Side-chain replacements in an antibody Fv against a Brevundimonas PqqD family protein

An aspartate on a helix of the target, a PqqD family protein from Brevundimonas, marked the binding site by placing a negative charge beside a hydrophobic patch.

Target sequence: MGHQRFQDEDQIVAARGLLTTRVDGEVMAMSIDRGACYGLDPIGSRIWELLETPITVGDLVARLTREYEVDAAVCRTDVCALLSSMESEGMILRV

Starting Fv: VH: QVQLVQSGAEVKKPGSSVKVSCKASGGTSSRYAIHWVRQAPGQGLEWMGEIDMYDGRTDYNQRFKGRVTITADESTSTAYMELSSLRSEDTAVYYCAREKFLKFSLALLIWGQGTLVTVSS VL: DIVMTQTPLSLSVTPGQPASISCRSSQSLKRLIGPSALHWYLQKPGQSPQLLIYEVSNRFSGVPDRFSGSGSGTDFTLKISRVEAEDVGVYYCMQVRFLPLTFGQGTKLEIK

Folding the sequences together gives this model.
């Protein structure tokens, strides 16, 4: 809501050159260049899986809203906050 | 390292306006927002609004709508907060702060030194 | 607006003793993804606020491990296991789930 960095038509994808693995069912992504390691909770890990191929923000939100049976506005707010964090760390790209 | 340097203290009369500047220096050029937070003497913190330094979009606390205008000059990395129709209750220290998204949410990580605005007749 | 209520508003602690500060929000700060959207700041005398704990329980870089945060939803706690002289100041919880962003009233920590 407060940070309108993403429009529904924006297409995004996980950046290349990250090492990813699962620790206890949760995704950990590491940037070789920065040496940073990013641990994701279960829903964040699902979002990461969906980002492995290009997807629009609108479609990503729609998928998660259905899968988790949550309010779409709440879902969009939470997803876009995570996407903003990922973008600032170079984990996702706009296509 | 990122620093935020604000303009100096001001003394204003009721009914006038004040414009406080906040210049960002250092750090990387990733997209960010500047937030404004005020603190009346002996009181807590009150969020006033924000501006995205990349595209100029703003969000305001409705408590201040109509009196607060936040602007930015991207070329100088400077944000401005103008508060109009000043009242004695607007006497406060005005802070700017730069957001950073930590994992799942924003945080106000880097703060300016604060600008005291005194409104007195 | 989300009201953030801190208790106590003032706390006087003997050095070396623990301290606990409660923060309650008028609505749940839970999110679909990640921890509740709640941070803690410390404002030392004469200084700007500084981030202490983010997203309920994560210590920001350089924050001593005697500081810890816990809670979920509407009920959050900041604990200091052993208070030191440099811990004096005003502690604020802040919610970042909903606009406008709001702070608790502050808890002033003093040394006895």
């Amino acid at each position: 809501m407060g940070h309108q960095r993403f429009q529904d038509e924006d297409q995004i994808v996980a950046a290349r050159g990250l090492l990813t693995t699962r620790v206890d069912g949760e995704v950990m992504a590491m940037s070789i260049d920065r040496g940073a390691c990013y641990g994701l909770d279960p829903i964040g890990s699902r979002i990461w899986e969906l980002l492995e191929t290009p997807i629009t923000v609108g479609d990503l939100v729609a998928r998660l809203t259905r899968e988790y049976e949550v309010d779409a506005a709440v879902c969009r707010t939470d997803v876009c906050a995570l996407l903003s964090s990922m973008e600032s760390e170079g984990m996702i790209l706009r296509v | 390292q990122v620093q935020l340097v604000q303009s100096g203290a001001e003394v204003k009369k009721p009914g006038s306006s004040v414009k406080v500047s906040c210049k960002a220096s250092g750090g990387t050029s990733s997209r960010y927002a500047i937030h404004w937070v005020r603190q009346a003497p002996g009181q807590g913190l009150e969020w006033m609004g924000e501006i995205d330094m990349y595209d100029g979009r703003t969000d305001y606390n409705q408590r201040f709508k109509g009196r607060v205008t936040i602007t930015a000059d991207e070329s100088t990395s400077t944000a401005y907060m103008e508060l109009s129709s000043l009242r004695s209750e607007d006497t406060a220290v005005y802070y700017c702060a730069r957001e950073k998204f930590l994992k799942f949410s924003l945080a106000l990580l880097i703060w300016g030194q604060g600008t005291l605005v005194t409104v007195s007749s | 607006d989300i009201v953030m209520t801190q208790t106590p508003l003032s706390l006087s602690v003997t050095p070396g003793q623990p301290a606990s500060i409660s923060c309650r929000s008028s609505q749940s700060l839970k999110r679909l993804i990640g921890p509740s959207a709640l941070h803690w700041y410390l404002q030392k005398p004469g200084q700007s606020p500084q981030l202490l704990i983010y997203e309920v329980s994560n210590r920001f870089s350089g924050v001593p491990d005697r500081f810890s945060g816990s809670g979920s939803g509407t009920d959050f706690t900041l604990k200091i296991s052993r208070v030191e002289a440099e811990d004096v100041g005003v502690y604020y919880c802040m919610q970042v789930r909903f606009l406008p962003l709001t702070f608790g009233q502050g808890t002033k920590l003093e040394i006895k």

All structures and outcomes reported here were computed with a model and, though plausible, have not been checked by experiment. Numbering is sequential along each chain. Antibody residues are labelled heavy or light, and unlabelled residues belong to the target.

At the start, that aspartate, D78, formed a salt bridge with light R97, while CDR-L1 covered the patch around I43 and L82. CDR-H3 lay against the helix carrying S85, and the heavy chain also met H3, Q4 and R5 near the target's N terminus. This design was the first reference, and any mutant that outranked the reference took its place.

Mutant 1 combined heavy A33->L + light I33->T. The alanine, in CDR-H1, had only grazed H3, while the isoleucine, in CDR-L1, had rested against I43, I47, D78, V79 and L82. Predicted binding was improved, and both replacements were kept. The leucine reached R5, and the threonine stayed against I43 and L82 while hydrogen bonding to D41 and the G44 backbone. A small hydroxyl side chain probably suited this polar rim of the patch, although either replacement could have supplied the gain.

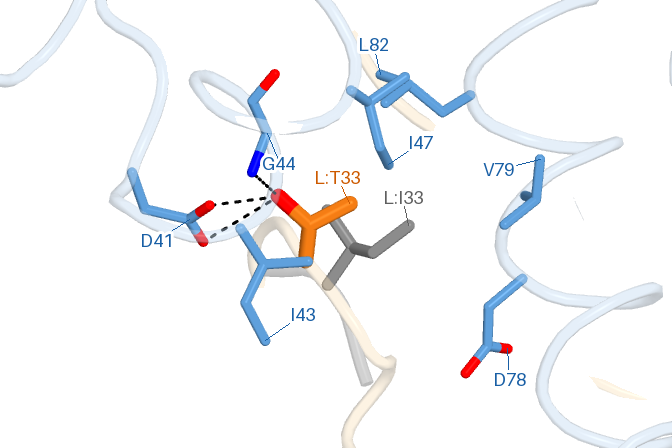
Light I33->T near D41, I43, G44 and L82, with the old side chain gray, the new one orange and target residues blue. In every panel, a dashed line is a polar contact in that particular model; only those that persist from model to model count as bonds in the text.

Mutant 2 carried heavy F104->L + light R31->G. The CDR-H3 phenylalanine had contacted L82, and the CDR-L1 arginine had lain against D78. This mutant scored below the reference. The leucine touched L82 and S85, but the glycine scarcely reached D78, and heavy K103 lost its backbone hydrogen bond to S85. Removing either the aromatic ring or a positive charge near D78 may have been responsible.

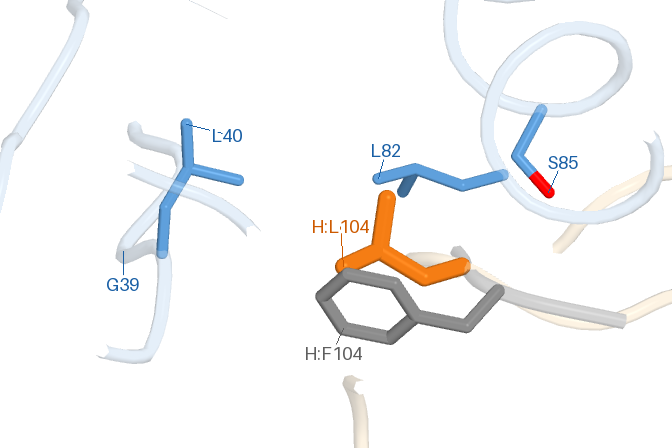
Heavy F104->L with target L40, L82 and S85.

In mutant 3, light T33->Y + light G34->N altered neighbouring residues that both hydrogen bonded to D41, the glycine through its backbone. Predicted binding was sharply reduced, and the model could not place the antibody reliably. The tyrosine may have disrupted the polar contacts, or the loop may have needed glycine's flexibility.

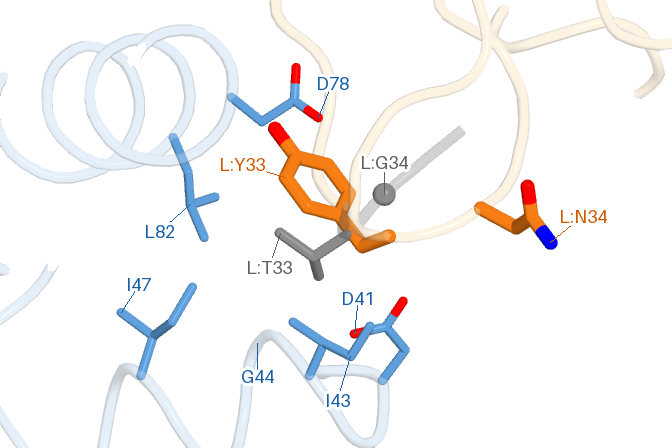
Light T33->Y + light G34->N with target D41, I43 and G44.

Mutant 4 paired light T33->D + light L99->I. The threonine had bonded to D41 and G44, and the CDR-L3 leucine had touched G2 and H3. It ranked far lower. No dependable complex emerged, but repulsion between the new carboxylate and D41 or D78 was a plausible cause.

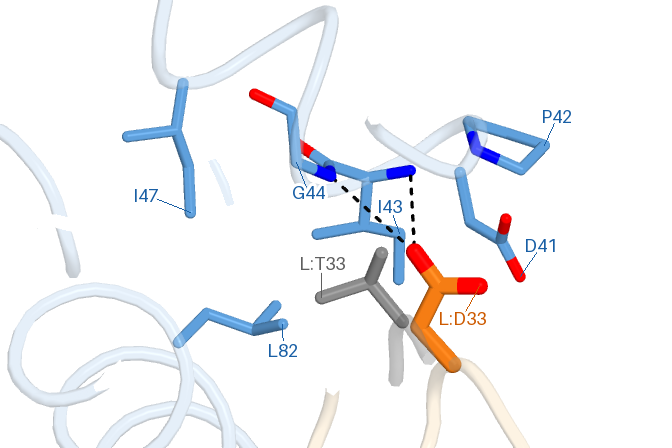
Light T33->D with target D41, I43 and G44.

Mutant 5, heavy L33->R + heavy F104->L, changed residues that had rested on R5 and L82, respectively. By the model, it was less likely to bind. Both contacts persisted, but the arginine brought a positive charge close to R5. That repulsion may have hurt, as may the leucine shared with mutant 2.

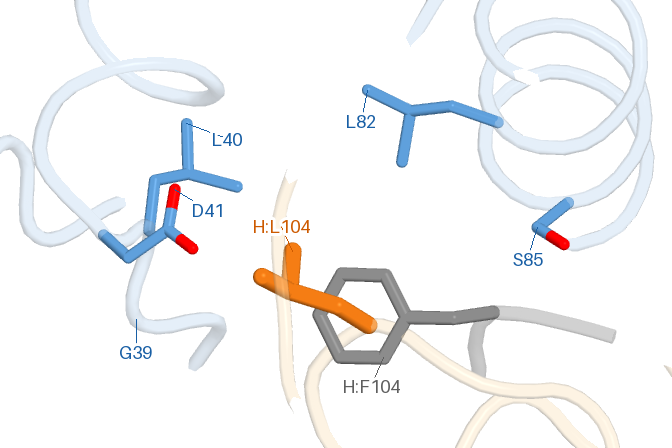
Heavy F104->L with target L40, D41, L82 and S85.

Mutant 6 had the single replacement heavy R57->G, removing a CDR-H2 side chain that had hydrogen bonded to the Q4 backbone. It ranked higher and became the reference. The glycine hardly met H3, but heavy D52 gained a hydrogen bond to that histidine. Removing a long, positive side chain may have eased the approach of the target's basic N-terminal segment.

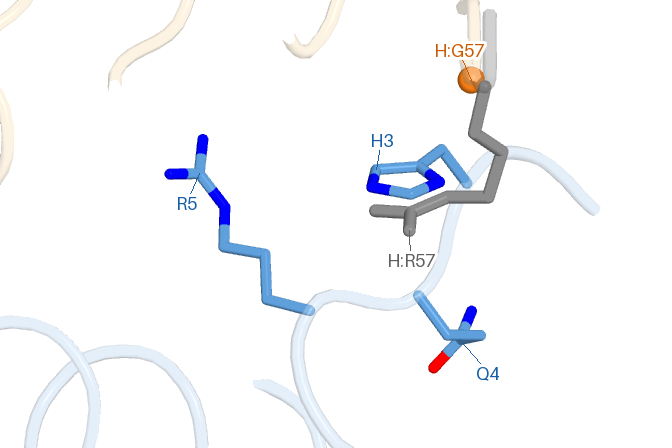
Heavy R57->G with target H3, Q4 and R5.

Mutant 7 introduced heavy D55->R + light F98->Y. The CDR-H2 aspartate had brushed H3, and the CDR-L3 phenylalanine had leaned on T77. Predicted binding was reduced. The arginine sat near the similarly charged R94, the tyrosine held no consistent contact, and heavy D52 lost its bond to H3. Any of these changes could have contributed.

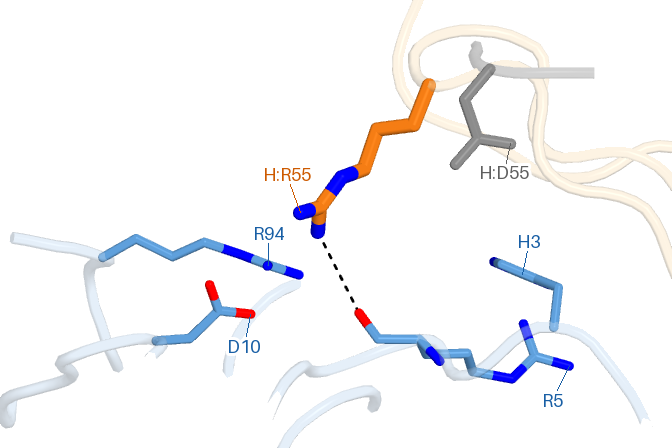
Heavy D55->R with target H3, R5 and R94.

In mutant 8, heavy E50->W replaced a CDR-H2 glutamate that by then had only marginal contact with R5. The result scored far below the reference. The tryptophan lay against R5, and the contacts alone did not explain the drop. Added bulk or the loss of negative charge near R5 may have mattered.

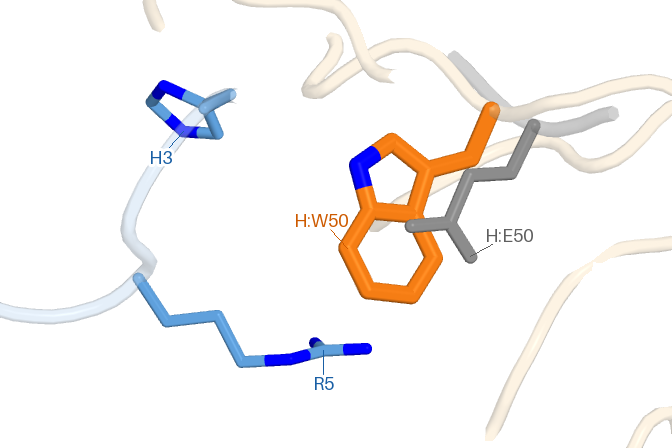
Heavy E50->W with target H3 and R5.

Mutant 9 combined heavy D55->R + light L99->F. The aspartate had skimmed H3, and the leucine no longer had a stable partner. Predicted binding was improved, making this the new reference. Although still near R94, the arginine now formed a salt bridge with E87, while the phenylalanine just reached R5. Heavy E50 also paired with R5, and heavy F101 contacted S88. The new charge pairs probably helped, but neither replacement was tested alone.

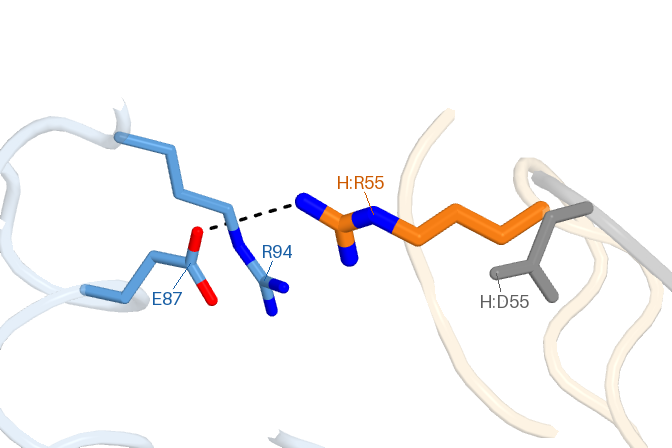
Heavy D55->R with target E87 and R94, the old binder superimposed on the new pose.

Mutant 10 carried heavy T58->K + light R97->Y. The CDR-H2 threonine had made glancing contact with H3, whereas the CDR-L3 arginine had supplied the salt bridge to D78. The model judged it much less likely to bind. The lysine found no lasting partner, and the tyrosine touched T77 and hydrogen bonded to D78. A neutral hydrogen bond was probably a poor substitute for the charge pair.

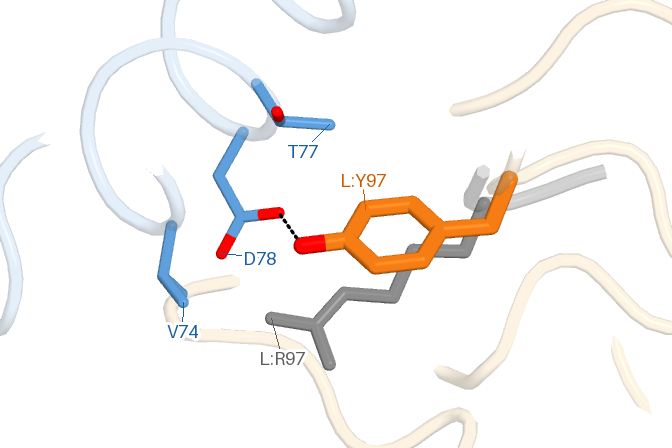
Light R97->Y with target V74, T77 and D78.

Mutant 11, light T33->W, changed only the threonine that had bonded to D41 and G44 and touched I43 and L82. It ranked lower. The tryptophan spread over I43, I47, D78, V79 and L82 but gave up the hydrogen bonds, suggesting that polar anchoring was worth more here than broader hydrophobic coverage.

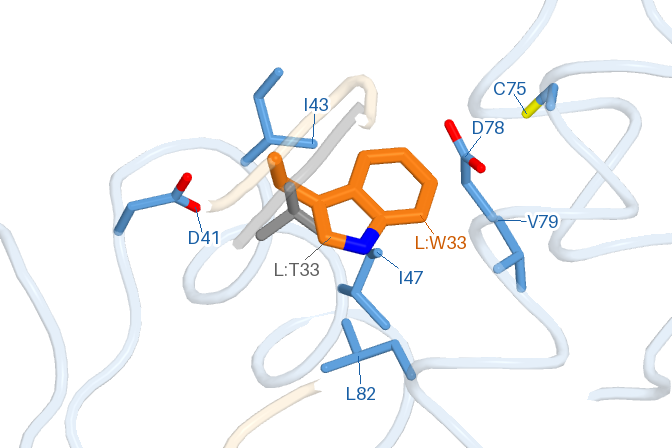
Light T33->W with target D41, I43, I47, V79 and L82.

In mutant 12, heavy R55->Y + light T33->I exchanged the partner of E87 and the partner of D41 and G44. Predicted binding was greatly reduced. The tyrosine did not settle on the target, and the restored isoleucine made only hydrophobic contacts. Losing the salt bridge and the hydrogen bonds together may have accounted for the size of the fall.

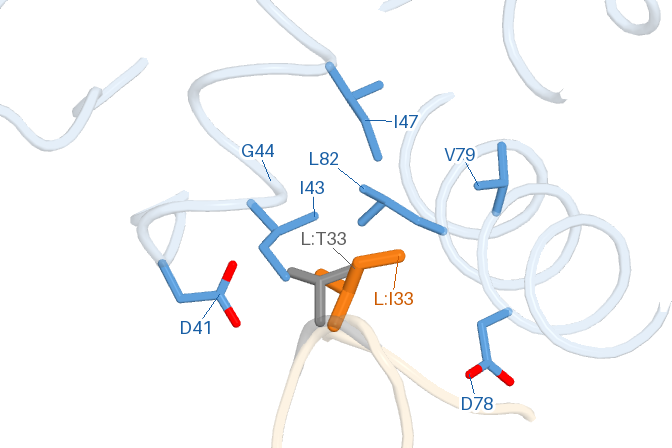
Light T33->I with target D41, I43, G44 and L82.

Mutant 13 introduced heavy F101->D + heavy F104->I in CDR-H3. The first ring had covered S84, S85 and S88, and the second L40 and L82. It scored far below the reference. The model gave no trustworthy arrangement, perhaps because aromatic packing was lost and a negative charge was added near E89.

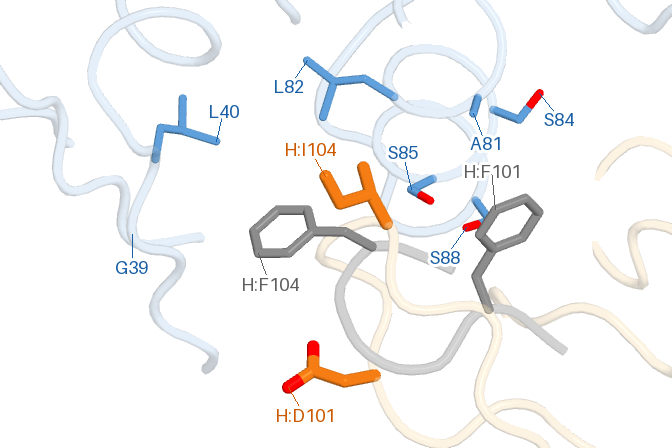
Heavy F101->D + heavy F104->I with target L40, L82, S84, S85 and S88.

Mutant 14, light F98->Y, added a hydroxyl to the ring resting on T77. Predicted binding was reduced. The ring stayed on T77, so the contacts offered no explanation, but the result suggested that this replacement had also handicapped mutant 7.

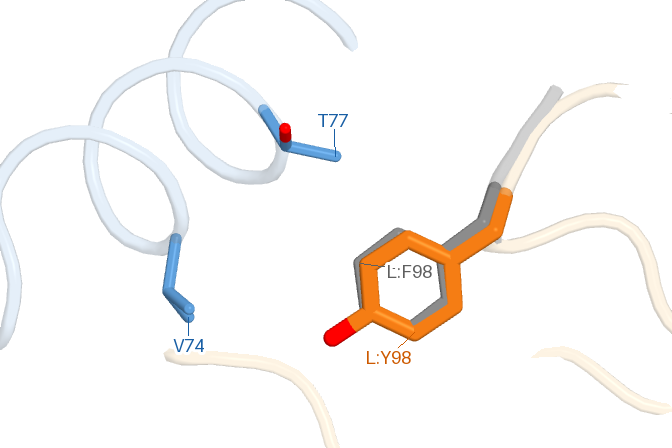
Light F98->Y with target V74 and T77.

Mutant 15, heavy F101->N + heavy F104->N, put amides in place of the rings covering the helix serines, L40 and L82. It ranked below the reference. Heavy N101 hydrogen bonded to S85 and E89, while heavy N104 only skirted Y38, G39 and S85. The new polar bonds apparently did not repay the lost packing.

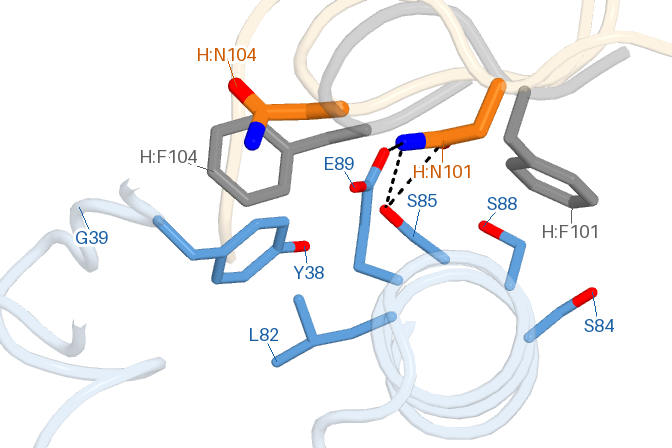
Heavy F101->N + heavy F104->N with target Y38, L82, S85 and E89.

Mutant 16 paired heavy G57->D + light L32->R. The glycine had lightly touched H3, while the CDR-L1 leucine had nestled against I43 and D78, bonding to the latter through its backbone. Predicted binding was strongly reduced, and the antibody's placement was uncertain. A charged side chain probably fitted poorly against I43, even with D78 nearby, though the new aspartate may have contributed.

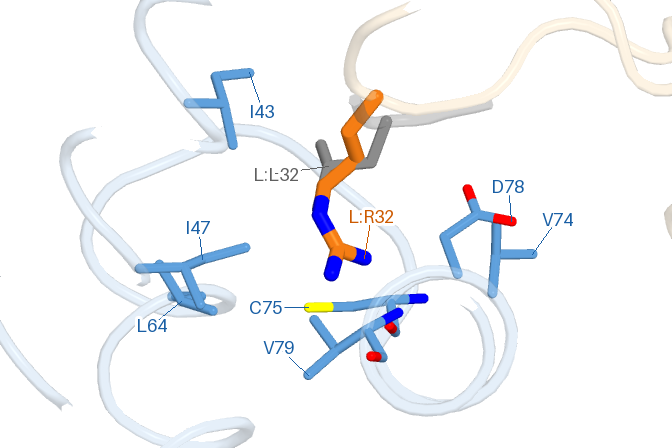
Light L32->R with target I43, C75, D78 and V79, the mutant superimposed on the earlier design's pose.

Mutant 9 was the best design overall and ranked far higher than the start. It carried heavy A33->L + heavy D55->R + heavy R57->G + light I33->T + light L99->F.

Final Fv: VH: QVQLVQSGAEVKKPGSSVKVSCKASGGTSSRYLIHWVRQAPGQGLEWMGEIDMYRGGTDYNQRFKGRVTITADESTSTAYMELSSLRSEDTAVYYCAREKFLKFSLALLIWGQGTLVTVSS VL: DIVMTQTPLSLSVTPGQPASISCRSSQSLKRLTGPSALHWYLQKPGQSPQLLIYEVSNRFSGVPDRFSGSGSGTDFTLKISRVEAEDVGVYYCMQVRFFPLTFGQGTKLEIK

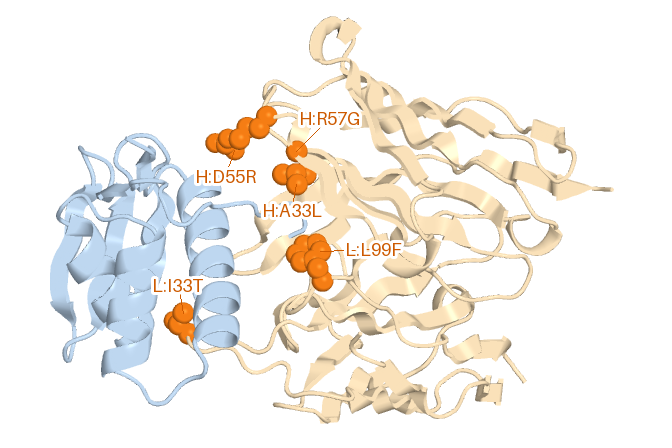
The final complex, with the target pale blue, the binder pale orange and side chains that differ from the start as orange spheres.

For this target, the predictions favored hydrophobic packing bordered by matched polar groups. The packing came from leucine at light 32 against I43, phenylalanines at heavy 101 and 104 over the helix serines, L40 and L82, and phenylalanine at light 98 on T77. At light 33 they preferred a small, neutral hydrogen-bonding residue facing D41 and G44, followed by glycine. The favored charges were arginine at light 97 for D78, arginine at heavy 55 for E87, and glutamates at heavy 50 and 99 for R5. Single replacements argued against arginine at heavy 57, where glycine ranked higher, and against tryptophan at heavy 50 or light 33 and tyrosine at light 98. Paired replacements, less conclusively, argued against placing charge at light 32 or 33, adding positive charge beside R5, breaking the D78 salt bridge and removing the CDR-H3 rings.